Designing a minibinder against gamma-glutamylcyclotransferase

The target, gamma-glutamylcyclotransferase from Hyphomicrobiales: MDAGLIAWFGYGSLVNRATIGWAYEGAWPARLSGWRRHWRPRPDMPGFPAALLTVSADPEAGCDGLLVLDRVENLPALDRREGRYHRRLVDRAALSGVEVLPATCPVYVYEAMDHLPVHRDPPRILRSYLDVVMKGFLDEHGPDGLERFLQETFRFDMPIHEDRAAPVYPRHVPASAEERDLFDRLTASIQVE

The starting binder, 63 residues long: SEEDEKLNKELKKIGYALAYGAEYYRKKGDKEATAFLQATLNAVVLYMEKGEFYEFASPFLGH

In silico complex, binder last:
């Protein structure tokens, strides 16, 4: 029976399982149709003007991510982690691999709140955050899926803040030297364009 | 609990002060002060994430 179960779709740092701070029931790579992933400025609050990832409804778009089966009791923790995001119900027909979930399990995605004032300084993508996201996509979706992450994510024209030596992102976990070289090559190729 | 909520509120204040300070010195070009305050902030955030108060990473950084 699937009582007490829910699911959610991660598309940024939540694709990296190491960032999930509680016990969930299962996780699988997946694709969400009808939603476009993009960078945006962070809300206006103290600290570095980091760019954040979000999604917006777009019937012509889709994005890869991580589908996580979880317990309803963990929703408050997830909501708190996503405190500047709205929890949105996802049409199960929009998900690849939804059949691994219990048939009646609701599925959610988190969309950034669009009415909060944005940080007044120009946004920059944190290298320390991007490493976590790219490692998640590499681990879950392989090298081809990592390239799709870069191709599918809008507003990747924001400049990168090189902060590996003094990470701004608290959940930064160093990637291997080989992984860092790969990530740098791939991101450099998309930002020249 | 009420005690946890009070601690959470105080840790938020500390987190915001550290974030403000790190950004203040970054804009002034003081790399040593910036790195110190940022590392301190990250430690506070990670501590909060390990306890019942871990949800503050989202208020500082995104999804």
């Amino acid at each position: 029976m699937d009582a007490g179960l829910i699911a959610w779709f991660g598309y940024g740092s939540l694709v990296n399982r190491a960032t999930i701070g509680w016990a969930y029931e299962g996780a699988w790579p997946a694709r969400l149709s009808g939603w476009r992933r993009h960078w945006r400025p962070r809300p206006d609050m103290p600290g570095f003007p980091a760019a954040l990832l979000t999604v917006s409804a777009d019937p012509e778009a889709g994005c890869d991510g991580l589908l996580v089966l979880d317990r309803v009791e963990n929703l408050p923790a997830l909501d708190r982690r996503e405190g500047r995001y709205h929890r949105r119900l996802v049409d199960r027909a929009a998900l690849s691999g939804v059949e691994v979930l219990p048939a009646t399990c609701p599925v959610y995605v988190y969309e950034a709140m669009d009415h909060l004032p944005v940080h007044r300084d120009p946004p920059r993508i944190l290298r320390s955050y991007l490493d976590v996201v790219m490692k998640g996509f590499l681990d879950e979706h392989g090298p081809d899926g990592l390239e799709r992450f870069l191709q599918e994510t809008f507003r990747f024209d924001m400049p990168i803040h090189e902060d590996r030596a003094a990470p701004v992102y608290p959940r930064h976990v160093p990637a291997s030297a080989e992984e860092r070289d790969l990530f740098d090559r791939l991101t450099a190729s998309i930002q020249v364009e | 609990s009420e005690e946890d909520e009070k601690l959470n509120k105080e840790l938020k204040k500390i987190g915001y002060a550290l974030a403000y300070g790190a950004e203040y010195y970054r804009k002034k070009g003081d790399k040593e002060a910036t790195a110190f305050l940022q590392a301190t902030l990250n430690a506070v955030v990670l501590y909060m994430e390990k306890g019942e108060f871990y949800e503050f990473a989202s208020p500082f950084l995104g999804h």

The binder's first helix lies against the target loop spanning Met45 to Phe48, and its second helix against the loop spanning Pro167 to Arg171. Its tail runs past target Arg80 and Arg81, ending near Ser13 and Tyr85. All structures and binding outcomes here are computed, not measured. Each trial makes substitutions in the baseline, the best binder so far.

1. What does K27A/Y54H/L61V do? Binder Lys27 forms a salt bridge with target Asp121, while in the tail Tyr54 touches target Ala77 and Leu61 meets target Tyr169 and Pro170. Prediction: The variant is a much poorer predicted binder, with no reliable placement on the target. Lost charge pairing and packing may both contribute.

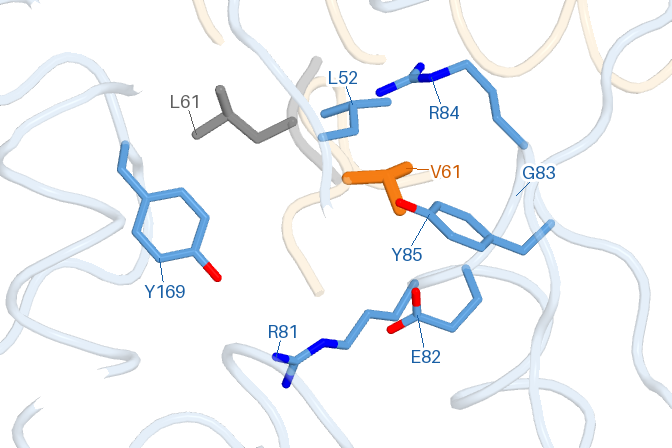
L61V near target Leu52, Arg81 and Tyr169, with the old side chain gray, the new one orange and target residues blue. Dashes in these pictures mark polar contacts in a single prediction; the discussion ignores those that don't recur across predictions.

2. How does R26W/Q38I/G62M fare? Binder Arg26 rests on target Phe48, Gln38 hydrogen-bonds to the backbone of target Val168, and Gly62 grazes target Ser13, Leu52, Tyr85 and Tyr129. Prediction: The set is disfavored by the calculation, and its position is uncertain. Isoleucine cannot make glutamine's hydrogen bond, one of several possible costs.

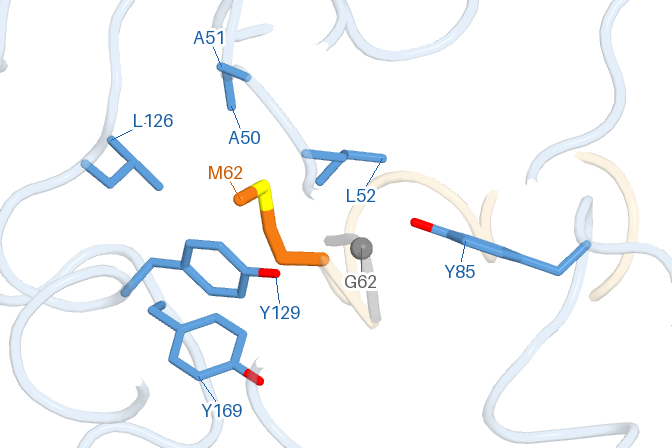
G62M with target Leu52, Tyr85 and Tyr129.

3. What follows from E23F? In the first helix, Glu23 touches target Gly47 and sits near the like charge of target Asp121. Prediction: This is expected to be a weaker binder. No dependable arrangement emerges, but the bulky ring may cost more than removing the charge gains.

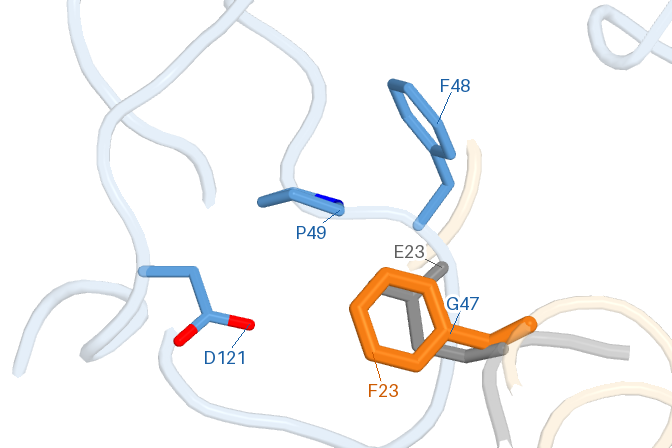
E23F with target Gly47, Phe48 and Asp121.

4. What is the effect of L61W? The tail's Leu61 lies against target Tyr169 and Pro170. Prediction: The modelled interface is about as good as before, and the baseline stays. Trp61 only brushes target Leu52, Arg81 and Arg171. Binder His63 gains a hydrogen bond to the backbone of target Tyr11, perhaps offsetting the lost packing.

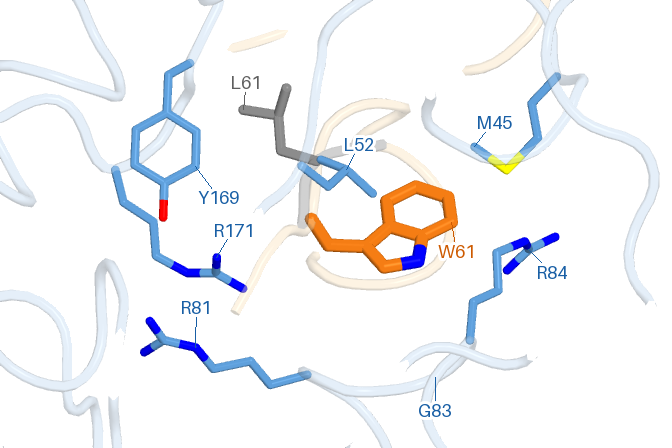
L61W among target Leu52, Arg81 and Arg171.

5. What happens with Y16M/E55F/L61Y? Binder Tyr16 covers target Met45 and Pro46, Glu55 touches target Arg80, and Leu61 meets target Tyr169 and Pro170. Prediction: Together they are predicted to destabilize the complex greatly. Without a trustworthy bound structure, contacts cannot explain why.

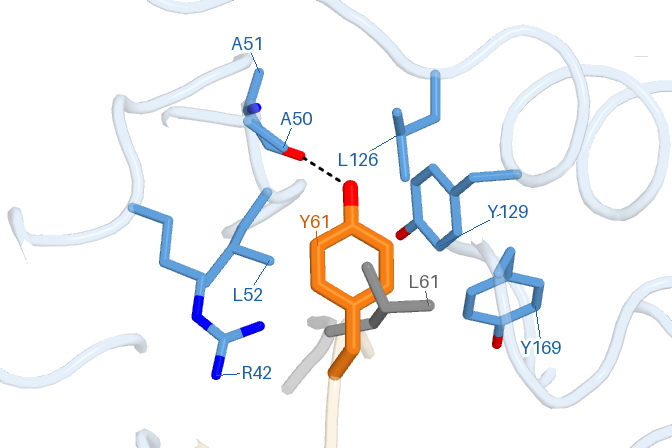
L61Y with target Arg42, Leu52 and Tyr129.

6. How does L46F compare? Leu46, in the second helix, sits against target Pro170. Prediction: The modelled interface deteriorates sharply, leaving the binder's position unresolved. Both side chains are hydrophobic, so size or shape is the likely problem.

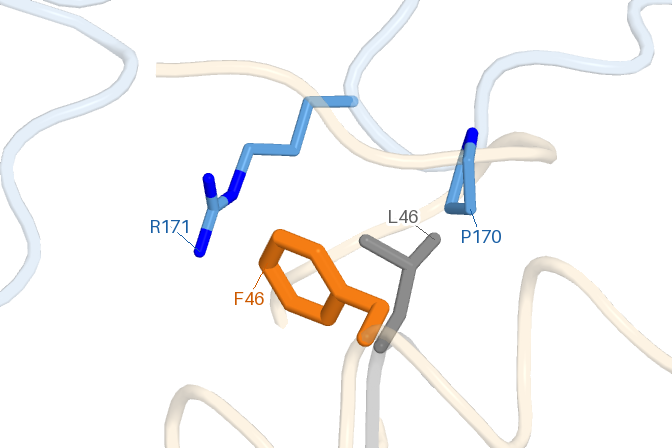
L46F overlaid on the baseline pose, beside target Pro170 and Arg171.

7. What comes of K27G/V45I/L46K? Binder Lys27 pairs with target Asp121, while Val45 and Leu46 both contact target Pro170. Prediction: A far weaker binder is expected, and it cannot be placed with confidence. Glycine may loosen the first helix, and lysine may suit the nonpolar proline contact poorly.

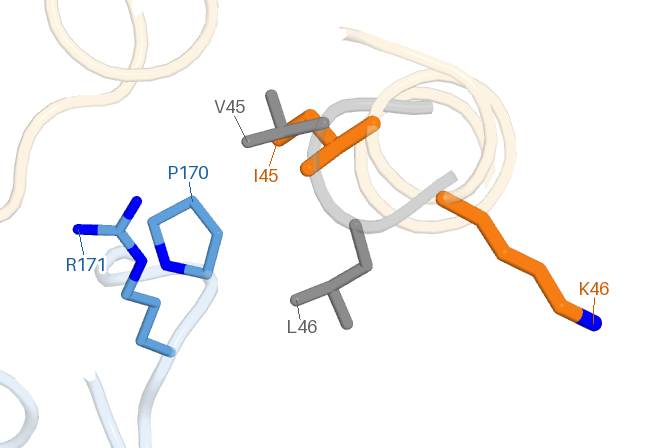
L46K and V45I overlaid on the baseline pose, beside target Pro170 and Arg171.

8. What does E55D do? The tail's Glu55 leans on target Arg80. Prediction: The variant is a better predicted binder and becomes the baseline. Asp55 has no persistent target contact, but binder Phe60 now reaches target Met45 and Glu23 reaches target Phe48, while Ser58 loses its hydrogen bond to target Gly83. The benefit seems indirect, perhaps because the shorter side chain lets the tail resettle.

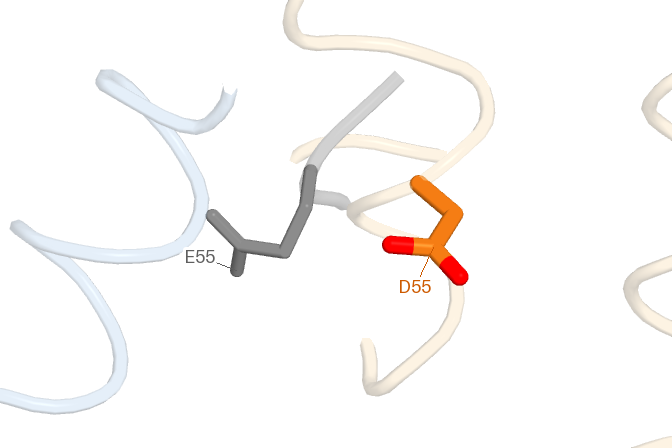
E55D, with no target residue close enough to be drawn.

9. How does R26Y/P59A/F60Y fare? Binder Arg26 touches target Phe48 near the like-charged target Arg124, and Pro59 and Phe60 both meet target Met45. Prediction: The calculation disfavors the combination and gives no reliable arrangement. Alanine may make the tail too flexible, or tyrosine's hydroxyl may suit a nonpolar contact poorly.

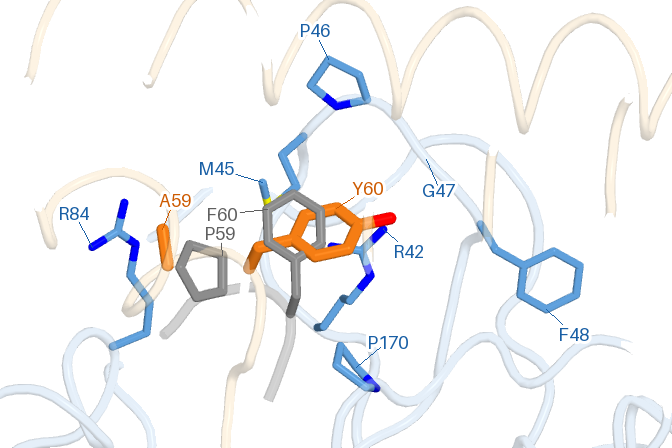
F60Y and P59A with target Arg42, Met45 and Pro46.

10. What follows from Y16M/Y20W/Q38V? Binder Tyr16 rests on target Met45 and Pro46, Tyr20 skims target Pro46 and Gly47, and Gln38 hydrogen-bonds to target Val168. Prediction: This is a much poorer predicted binder, of uncertain placement. Contacts with both target loops are altered at once, so no single substitution can be blamed.

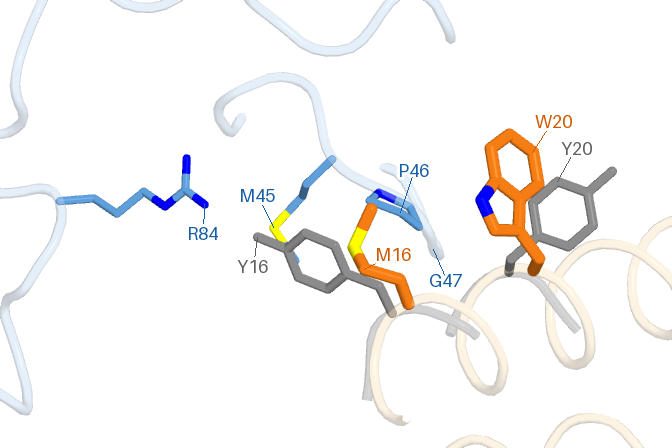
Y16M and Y20W overlaid on the baseline pose, near target Met45, Pro46 and Gly47.

11. What about Y16S alone? The first helix's Tyr16 lies over target Met45 and Pro46. Prediction: The modelled interface deteriorates. Ser16 hardly reaches target Pro46, and binder Phe60 trades target Met45 for Val168. Serine is probably too small to replace the ring's packing.

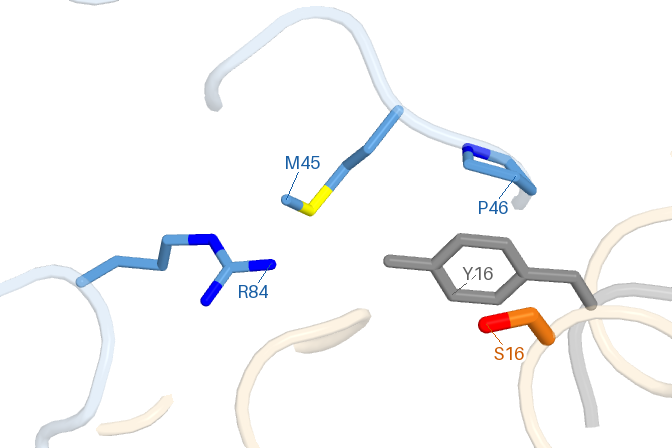
Y16S with target Met45, Pro46 and Arg84.

12. How does E23I/V45I/L46K compare? Binder Glu23 contacts target Gly47 and Phe48 near Asp121, while Val45 and Leu46 rest on target Pro170. Prediction: The set is strongly disfavored by the calculation, with no clear binding mode. It shares V45I/L46K with trial 7, casting suspicion on that pair without isolating it.

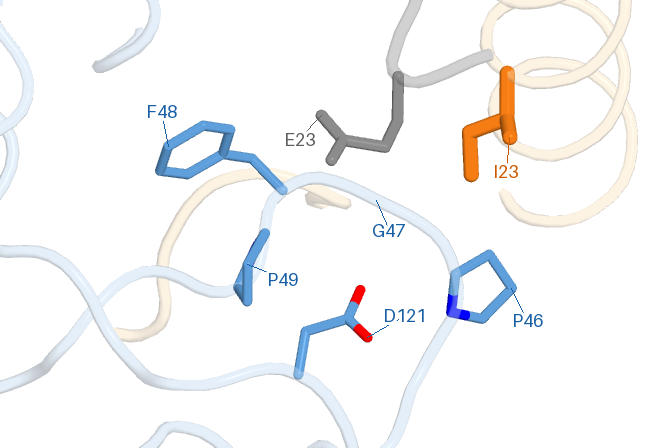
E23I with target Gly47, Phe48 and Asp121.

13. What happens with K27L/E49W/P59D? Binder Lys27 and Glu49 form salt bridges with target Asp121 and Arg171 respectively, and Pro59 touches target Met45. Prediction: Severe destabilization of the complex is predicted, and the new contacts are unresolved. Removing the charge pairs or the rigid proline could be responsible.

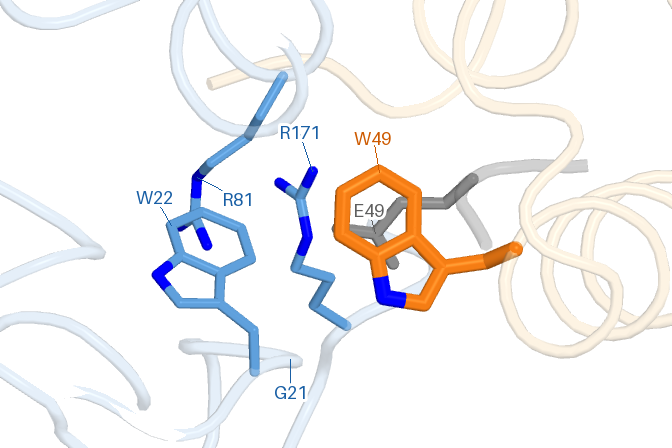
E49W with target Trp22, Arg81 and Arg171.

14. What is the effect of Y16I/G51K/P59R? Binder Tyr16 meets target Met45 and Pro46, Gly51 at the second helix's end grazes target Arg80, and Pro59 touches target Met45. Prediction: The variant is expected to be a much weaker binder and has no dependable placement. Disturbed packing around target Met45 is a plausible cause.

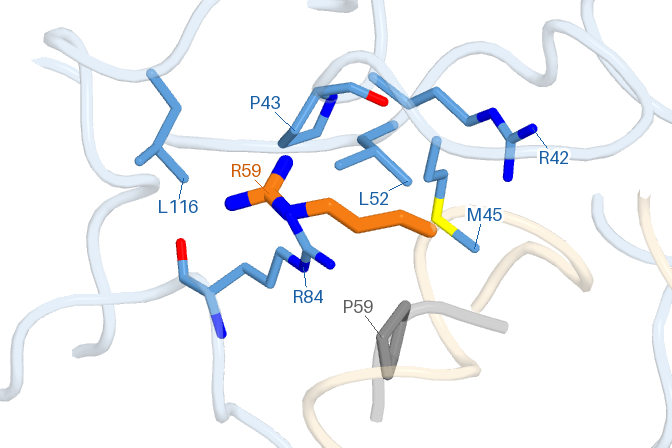
P59R overlaid on the baseline pose, near target Arg42, Met45 and Arg84.

15. What comes of E23Q/G51R/L61M? Binder Glu23 touches target Gly47 and Phe48 near Asp121, and Gly51 grazes target Arg80. Leu61 lies against target Pro170 and Arg171, its backbone hydrogen-bonded to target Tyr169. Prediction: The modelled interface improves greatly, and all three substitutions join E55D in the baseline. Gln23 still touches target Gly47, Met61 holds target Pro170 and Arg171, and Arg51 has no lasting target partner. Elsewhere, binder Glu52 gains a salt bridge with target Arg80, Tyr20 settles on target Pro46, and the Pro59 backbone hydrogen-bonds to target Arg42. The binder's Lys27 salt bridge and Gln38 hydrogen bond are lost. Charge relief without added bulk and a repositioned tail may both help, but their shares cannot be separated.

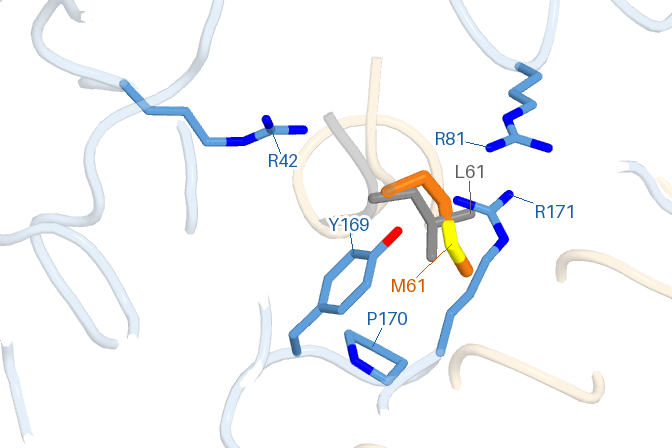
L61M with target Tyr169, Pro170 and Arg171.

16. What does A57V do? The tail's Ala57 makes no consistent contact with the target. Prediction: The result is a far poorer predicted binder. Val57 also lacks a steady contact, yet binder Glu52 loses its bridge to target Arg80, and Pro59 leaves target Asp44 and Arg84. The branched side chain probably changes the tail's shape.

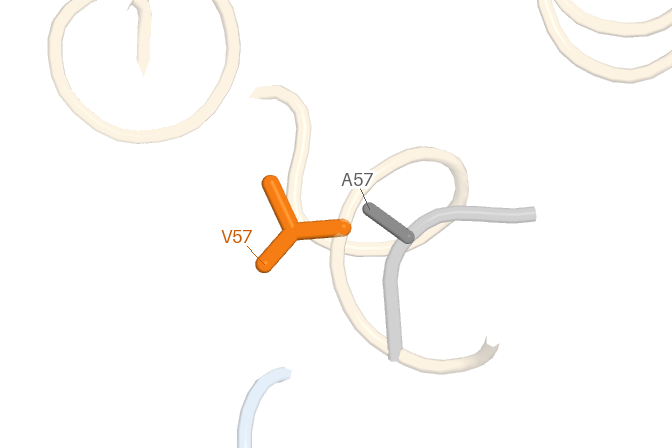
A57V, with no target residue near enough to be shown.

17. How does F60I fare? The tail's Phe60 contacts target Met45, Pro46 and Pro170. Prediction: The substitution is predicted to destabilize the complex markedly. Ile60 keeps none of those contacts steadily, and the binder's Glu52 salt bridge disappears, although that of Lys27 returns. Isoleucine apparently cannot span the two target loops as the ring does.

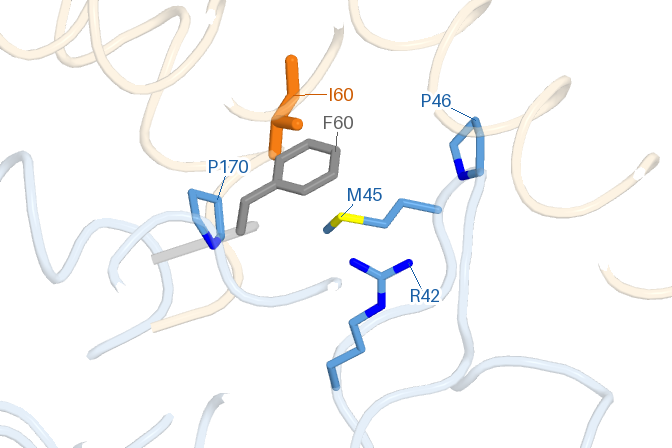
F60I with target Met45, Pro46 and Pro170.

The best design comes from trial 15. It carries E23Q/G51R/E55D/L61M and is a far better predicted binder than the start.

Its sequence: SEEDEKLNKELKKIGYALAYGAQYYRKKGDKEATAFLQATLNAVVLYMEKREFYDFASPFMGH

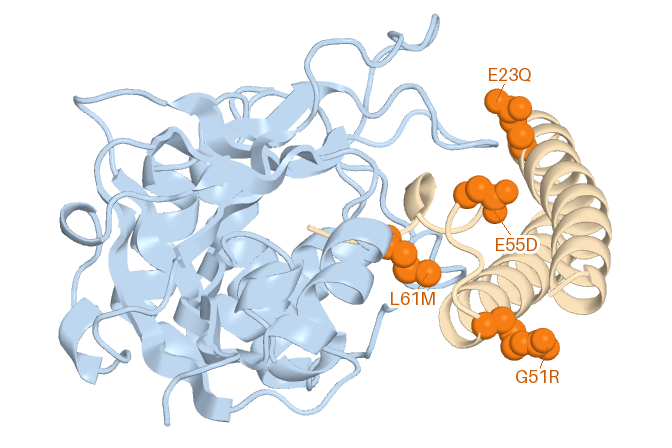
The whole final complex, with the target pale blue, the binder pale orange and side chains that differ from the start as orange spheres.

The predictions favor a binder that packs closely around target Pro46 and Pro170. Binder Tyr16, Ala19, Tyr20 and Phe56 cover the first, Asn42, Val45, Leu46 and Met61 cover the second, and Phe60 touches both. Single substitutions support large aromatic side chains at 16 and 60, and leucine over phenylalanine at 46. Position 61 is more tolerant, accepting tryptophan without gain.

Around this core, the favored model pairs binder Glu49 and Glu52 with target Arg171 and Arg80. Binder Asn42 hydrogen-bonds to target Pro167, and His63 to target Ser13, Arg42 and Tyr85, though these binder positions are not tested directly. The calculations also favor aspartate at 55 and, as a group, Gln23, Arg51 and Met61. They argue against phenylalanine at 23 or 46, serine at 16, isoleucine at 60 and valine at 57, a tail position that seems to matter without steadily touching the target.